# A Nanobody Against an Archaeal HTH Domain-Containing Protein, One Swap at a Time

The target is an HTH domain-containing protein from an archaeon.

Target sequence: MKLRDDCDLKKFLERLKLLEHIQKNSTCSVREIKSEFNINKSGLYRKIDEWASEGLLLKDYGCIEKHFYSHFVVRKTPQLKIELLSLYDELINLFSKKYKEIADFVKSLGTNKKKLKINVIE

Starting nanobody: QVQLQESGGGTVQPGGSLKLSCSAAPEITLSTYSMGWFRQAPGQEREFVAGIGGGTGRTYYADSVKGRFTISRDNAMNAVYLQMNSVKAEDTAVYYCAAVEFGSILNPRSRRAYWGQGTQVTVSS

In silico complex, binder last:
């Protein structure tokens, strides 16, 4: 597999980190998420709305008074854990493909340069 | 571009079985993709049915089909299958196969997802 856009990987990892945070903490305020990840407010609300429409999280207005309707906490759902597993599987797939590419390259160097050594930190 | 072809759709009685297939041209190696089955009934949004991870081979199922449907992959045939057992009326839909180059198989909204044209499954008595 070949990544065509480093921006796509960066966005994938940002999504993964945000979803992991929500899974670990079960319930998060928007303020907490914004400060932890240094993300602008409008972008974060759009991500939350998208993820809620996908069933990954809930916008919980709880005991918030009606005149503070826009205030809510983000709560995890059972589907979030399953999504995280699928995202981890995609990372494993990516690294497995990259590992094969690197291993093949190193093998070609060994065929042409039999004295090449690779330092191992253990 | 990855071009996918679904087959195996048709009419089946409630409680019956049906096997759907998803294949691609021989120069496309499906085993390197996370693959999924989705379905769409009239007037409803397309929903996830089952998926299989490209690297891990881990399988995923929507709660509505767990225990009744089985997704599988045959690398020699370059194909992915959906075995549908104990079918119900609510399983009636157009079934789509998807290949995900990179991204979530459960929610393949990335530009790295490729779709087939769909195959109709009708469950009727």
């Amino acid at each position: 597999m070949k990544l065509r856009d480093d921006c796509d990987l960066k966005k994938f990892l940002e999504r993964l980190k945000l979803l992991e945070h929500i899974q670990k903490n079960s319930t998060c305020s928007v303020r907490e998420i914004k400060s932890e990840f240094n993300i602008n407010k409008s972008g974060l609300y759009r991500k939350i709305d998208e993820w809620a429409s996908e069933g990954l999280l809930l916008k919980d207005y709880g005991c918030i008074e009606k005149h503070f309707y826009s205030h809510f906490v983000v709560r995890k759902t059972p589907q979030l854990k399953i999504e995280l597993l699928s995202l981890y599987d995609e990372l494993i797939n990516l690294f497995s493909k990259k590992y094969k590419e690197i291993a093949d390259f190193v093998k070609s160097l060994g065929t042409n340069k039999k004295k090449l050594k690779i330092n191992v930190i253990e | 571009q990855v071009q996918l072809q679904e087959s195996g759709g048709g009419t089946v009685q409630p409680g019956g079985s049906l096997k759907l297939s998803c294949s691609a041209a021989p120069e496309i190696t499906l085993s390197t993709y996370s693959m999924g089955w989705f379905r769409q009934a009239p007037g409803q949004e397309r929903e996830f049915v089952a998926g299989i991870g490209g690297g891990t081979g881990r399988t995923y199922y929507a709660d509505s089909v767990k225990g009744r449907f089985t997704i599988s992959r045959d690398n020699a045939m370059n194909a992915v299958y959906l075995q549908m057992n104990s079918v119900k009326a609510e399983d009636t839909a157009v079934y789509y196969c998807a290949a995900v180059e990179f991204g979530s198989i459960l929610n393949p909204r990335s530009r790295r997802a490729y779709w087939g044209q769909g195959t109709q499954v009708t469950v009727s008595s």

Structures and outcomes alike are computed, not measured: a model predicts each interface and judges the binding from it. Residue numbers simply count along each chain as shown, not by an antibody numbering scheme.

## 1. R58→Y

Against the target, the R58→Y form is predicted to perform worse than the running best, which for now is the starting nanobody. So the start stays in place.

R58 sits in CDR2, the binder's second loop. In the running best it lies against the target's D89 and forms a salt bridge with it. With Y58, the model can't settle on a reliable placement, so there are no new contacts to read. The likely reason is charge: tyrosine is neutral and cannot replace a salt bridge to an acid.

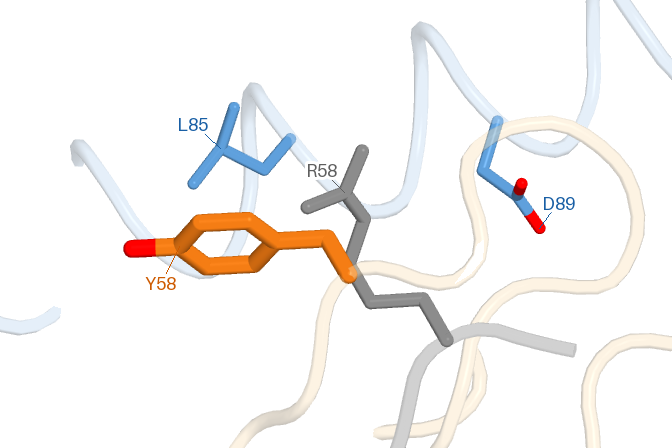
Close-up of R58→Y, with the old side chain in gray, the new one in orange and the target's L85 and D89 in blue. Here and below, any dashes link polar atoms that lie close in one sampled model; the text follows the consensus of the predictions, so the two can differ.

## 2. S104→Y

It is S104→Y that we evaluate now, and the resulting binder is predicted to be looser on the target than the running best. The start is kept again.

S104 is in CDR3, the long third loop, and its side chain hydrogen-bonds to the target's E83. Y104 also carries a hydroxyl, but the model gives it no dependable position, so we can't say whether that bond survives. My inference is size: tyrosine is far bulkier than serine, and this spot may not have room for it.

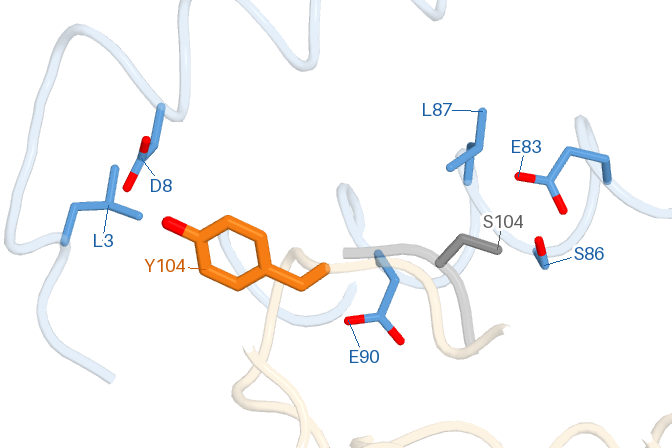
Close-up of S104→Y, the variant laid onto the earlier design's pose, with the target's E83, S86, L87 and E90 among the residues drawn.

## 3. R109→E

What R109→E does to binding is, by prediction, leave it about as it is. The running best does not change.

This one is worth a pause. R109, also in CDR3, makes salt bridges to two target acids, E50 and E54. Reverse the charge and those bridges are gone; E109 holds no lasting contact with the target at all. Yet the predicted binding hardly moves. The inference is that these salt bridges were contributing little. A charge pair visible in a model is not automatically one that matters.

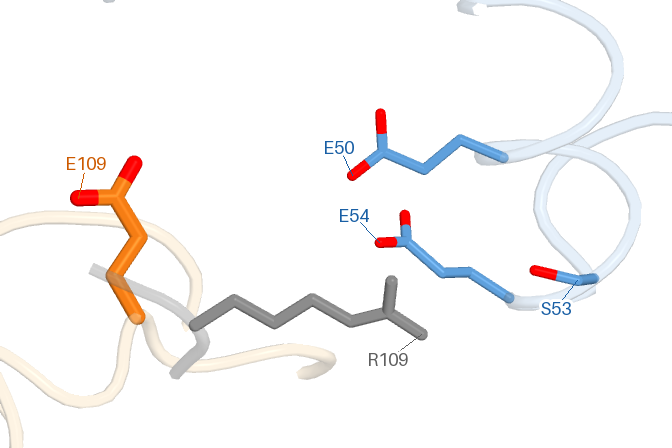
Close-up of R109→E, with the target's E50, S53 and E54 drawn.

## 4. G55→A

On the board: G55→A. Predicted standing against the running best: it outperforms it. This mutant is carried forward as the new running best.

G55, in CDR2, has only slight contact with the target's N93. As A55, its backbone forms a hydrogen bond to N93. Two CDR3 residues also gain contacts: S104 now rests on L87, and S110 on R15. The swap adds a single methyl group, so a plausible reading is that this small addition suits a close-fitting spot. The new hydrogen bond comes from the backbone, not from the methyl itself.

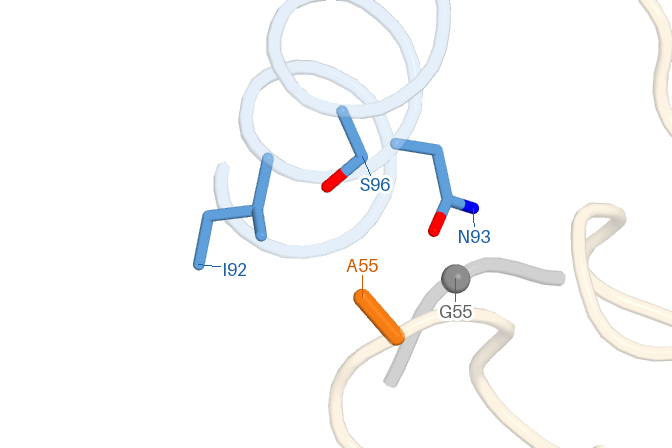
Close-up of G55→A, with the target's I92, N93 and S96 drawn.

## 5. Y33→R

Against the target, the Y33→R form is predicted to perform far worse than the running best, so the G55→A design stays.

Y33 is in CDR1, the first loop, where it lightly touches the target's N93 and K97. For R33 the model offers no trustworthy placement. The swap removes an aromatic ring and brings a positive charge to the neighborhood of a lysine. Either could hurt, and this mutant alone can't separate them.

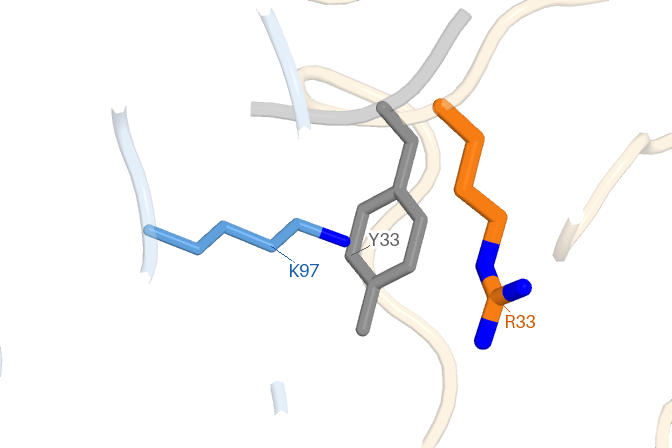
Close-up of Y33→R, with the target's K97 drawn.

## 6. S110→T

It is S110→T that we evaluate here, and the resulting binder is predicted to hold the target about as tightly as the running best. Nothing new is carried forward.

S110, in CDR3, sits against the target's R15, and T110 does the same. Threonine is serine plus a methyl group, with the hydroxyl retained, so a near-neutral result fits such a mild change.

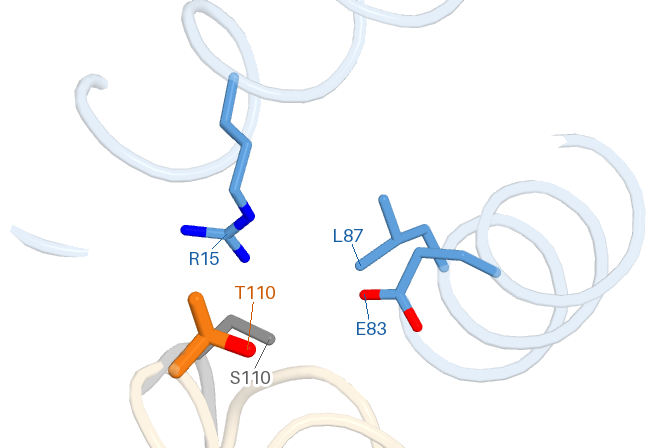
Close-up of S110→T, with the target's R15, E83 and L87 drawn.

## 7. Y33→E

What Y33→E does to binding is, by prediction, weaken it. The G55→A design remains the running best.

Now the contacts look attractive. E33 forms a salt bridge with the target's K97, where Y33 had only a light touch, and A55 settles against N93. On the other side of the ledger, S104 loses L87 and S110 loses R15. So an opposite charge facing K97 does not rescue this position. The inference that fits both Y33 swaps so far is that losing the aromatic ring costs more than a surface salt bridge returns.

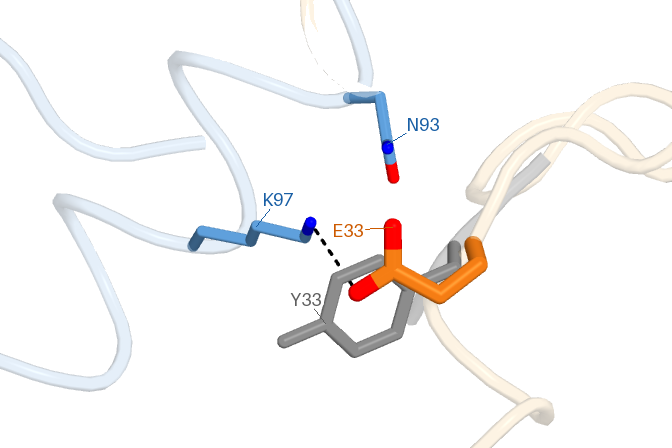
Close-up of Y33→E, with the target's N93 and K97 drawn.

## 8. Y60→L

On the board: Y60→L. Predicted standing against the running best: it underperforms it, and by a wide margin. The running best stays.

Y60, in CDR2, does two jobs at once. Its ring lies against the target's I82 and S86, while its side chain hydrogen-bonds to the backbone of S86 and to D89. L60 has no placement the model trusts. Leucine is greasy enough for the first job but has no hydroxyl for the second, and that missing polar group is the likely cost.

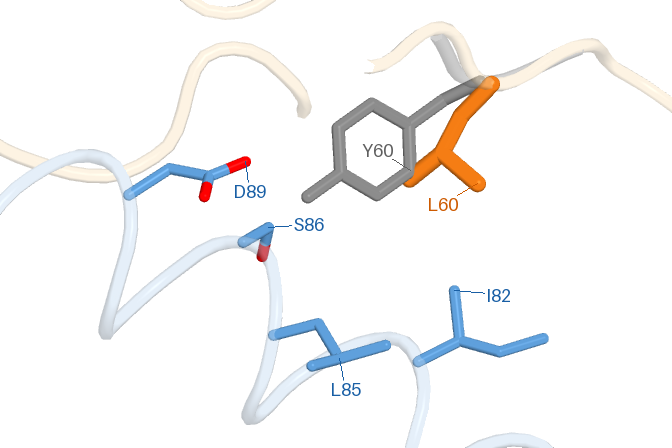
Close-up of Y60→L, the variant laid onto the earlier design's pose, with the target's I82, L85, S86 and D89 drawn.

## 9. Y33→D

Against the target, the Y33→D form is predicted to perform worse than the running best. G55→A is still the design to build on.

D33, like E33, makes a salt bridge with the target's K97, and A55 again moves against N93. This time no contact is listed as lost elsewhere, so the contacts alone don't explain the drop. The loss of the aromatic ring remains the inference that covers R, E and D alike.

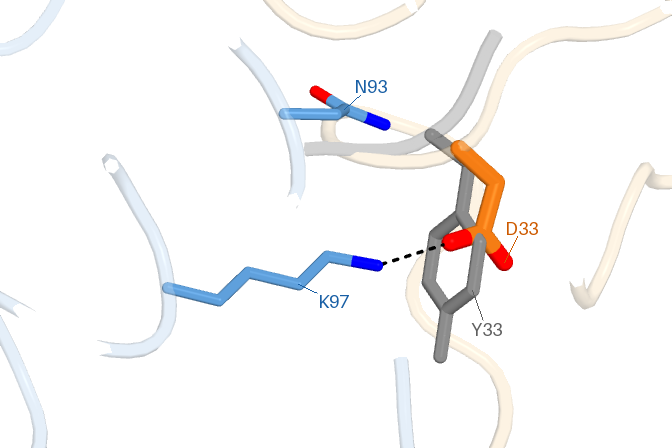
Close-up of Y33→D, with the target's N93 and K97 drawn.

## 10. G103→A

It is G103→A that we evaluate now, and the resulting binder is predicted to be tighter on the target than the running best. It is carried forward, so the running best now holds A55 and A103.

G103, in CDR3, grazes the target's F12 and E90; A103 does much the same, and reaches L87 too. The larger changes are next door. E101 gains a salt bridge with K97, while F102 meets D5 and hydrogen-bonds to E90 through its backbone. In exchange, F102 leaves F12 and S110 leaves R15. Alanine is less flexible than glycine, so it may help hold the loop in a favorable shape, though that is only an inference.

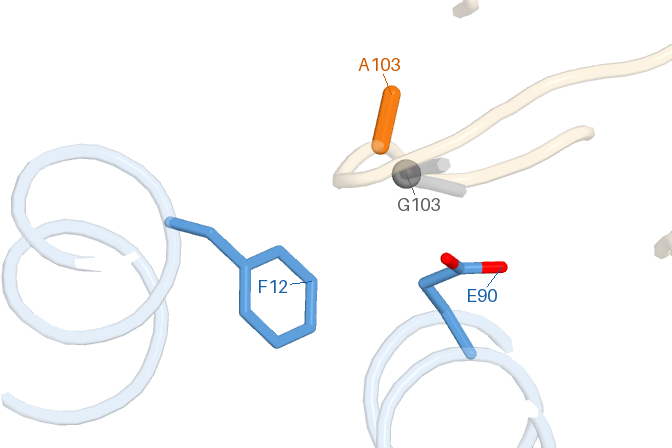
Close-up of G103→A, with the target's F12 and E90 drawn.

## 11. R111→G

What R111→G does to binding is, by prediction, strengthen it. This mutant becomes the running best.

R111, in CDR3, has mixed company: a salt bridge with the target's D8, but also two positive neighbors, R4 and K11. G111 has no lasting contact with the target. Elsewhere, T32 gains backbone hydrogen bonds to N93 and K97, and S34 trades its hydrogen bond to N93 for one to E90. S104 gives up one to S86. The likely gain is relief from like charges crowding together, worth more here than the bridge to D8.

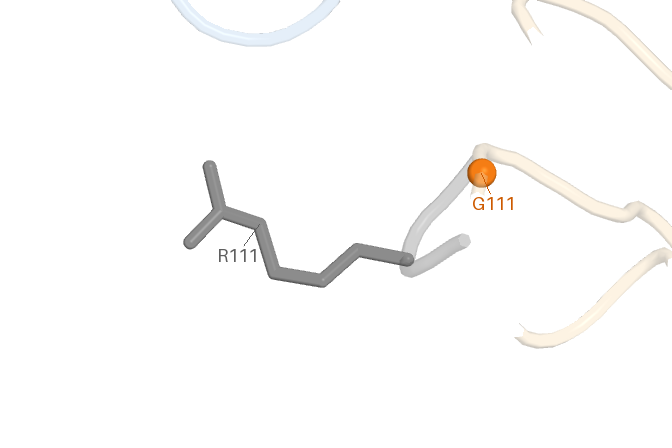
Close-up of R111→G, the old binder laid onto the new pose, where no target residue is close enough to be drawn.

## 12. S104→P

On the board: S104→P. Predicted standing against the running best: it underperforms it. The R111→G design stays.

S104 hydrogen-bonds to the target's E83 and rests on S86 and L87. P104 keeps company with all three, but only by contact; the hydrogen bond is gone. Nearby, N107 also loses its contact with E54. Proline's side chain has no polar group to offer E83, which is the simplest reading of the loss.

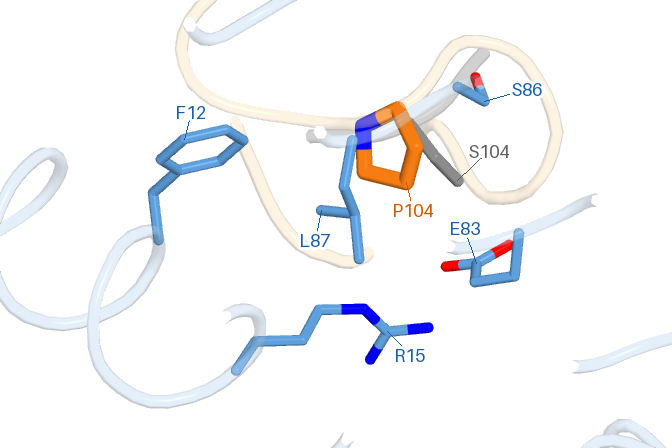
Close-up of S104→P, with the target's F12, R15, E83, S86 and L87 drawn.

## 13. S34→A

Against the target, the S34→A form is predicted to perform far worse than the running best, which therefore stays.

S34, in CDR1, hydrogen-bonds to the target's E90. A34 can't, and it rests against S86 instead, with the whole binder modelled in a different pose. One hydroxyl is all that was removed, so the inference is that its bond to E90 helps fix how the nanobody sits.

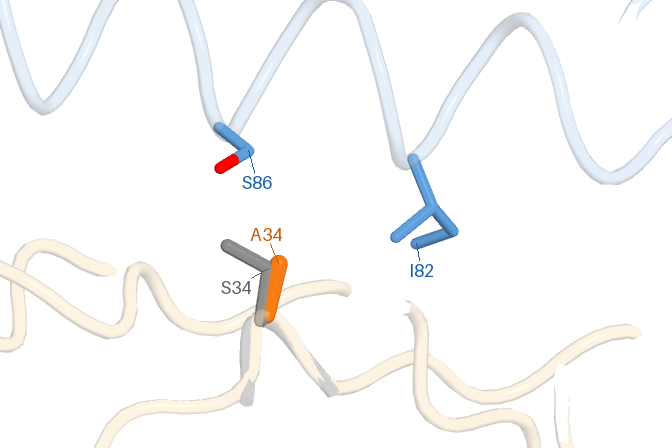
Close-up of S34→A, the old binder laid onto the new pose, with the target's I82 and S86 drawn.

## 14. S110→D

It is S110→D that we evaluate here, and the resulting binder is predicted to be looser on the target than the running best. No change is carried forward.

S110 touches the target's R15. On charge alone, D110 might be expected to attract that arginine, yet it finds no lasting contact, and the binder's pose is different. The contacts don't say why; a charge may simply be unwelcome where serine and threonine are tolerated.

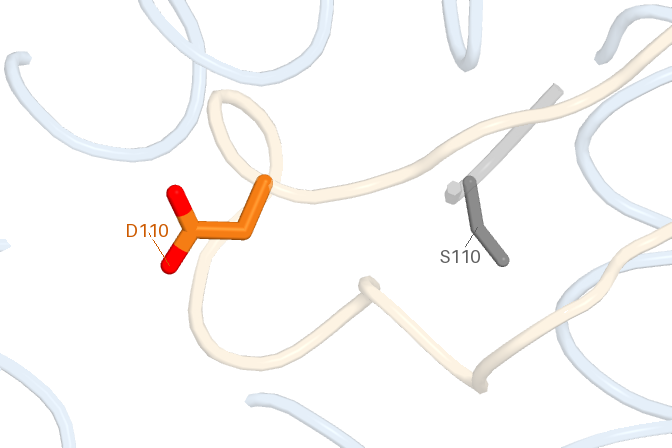
Close-up of S110→D, the old binder laid onto the new pose, where no target residue is close enough to be drawn.

## 15. A103→K

What A103→K does to binding is, by prediction, weaken it. The running best stands.

K103 grazes the same target residues as A103: F12, L87 and E90. Despite E90 being near, no salt bridge appears. Instead the pose shifts. R109 picks up a salt bridge with E50, but S104 loses S86, and N107 loses both E54 and its hydrogen bond to E83. The likely problem is size: a long side chain where a small one fits.

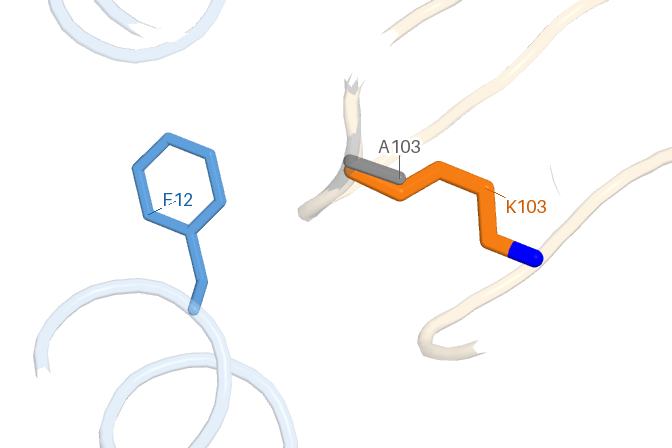
Close-up of A103→K, with the target's F12 drawn.

## The final design

The overall best is the R111→G mutant, which carries G55→A, G103→A and R111→G together. It is predicted to bind far better than the starting nanobody.

Final nanobody: QVQLQESGGGTVQPGGSLKLSCSAAPEITLSTYSMGWFRQAPGQEREFVAGIGGATGRTYYADSVKGRFTISRDNAMNAVYLQMNSVKAEDTAVYYCAAVEFASILNPRSGRAYWGQGTQVTVSS

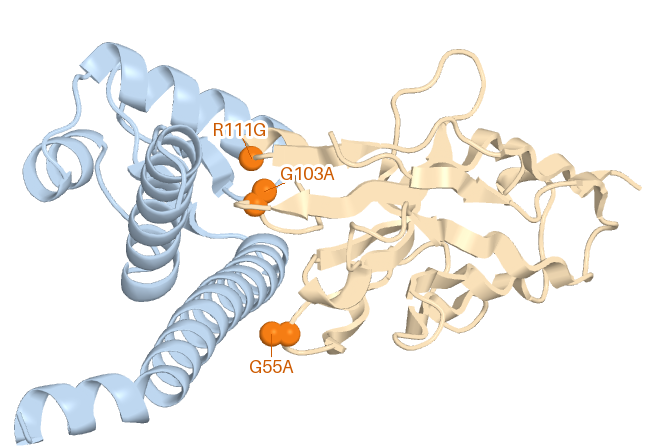
The whole final complex, with the target in pale blue, the binder in pale orange and the side chains that differ from the start as orange spheres.

## What this target wants from a binder

The predictions favor a binder that meets the target's acidic helix residues with well-placed polar and positive groups. R58 suits D89, and a neutral tyrosine does not replace it. S34 wants its small hydroxyl near E90. Y60 needs to be both aromatic and polar, at least when leucine is the alternative.

They also favor small side chains at the tight spots. Alanine beats glycine at 55 and 103, while lysine at 103 is too much. Position 104 favors serine, small and able to hydrogen-bond to E83; tyrosine and proline both fall short.

At 33, keep the tyrosine: neither a positive nor a negative charge replaces it, even with a salt bridge to K97. At 110, serine and threonine serve equally, and aspartate does not. Position 109 looks permissive, since reversing its charge changes little.

Avoid crowding the target's R4 and K11 with extra positive charge, as R111 did. R112 still pairs with D5 and D8 in the final model, despite lying near R4. It was never varied, and neither were T56, F102, L106 or N107, so their contacts suggest a role without testing it.

The broad lesson is to judge a contact by what happens when it is lost or gained. Here, some salt bridges count for little, and a single hydroxyl seems to count for a great deal.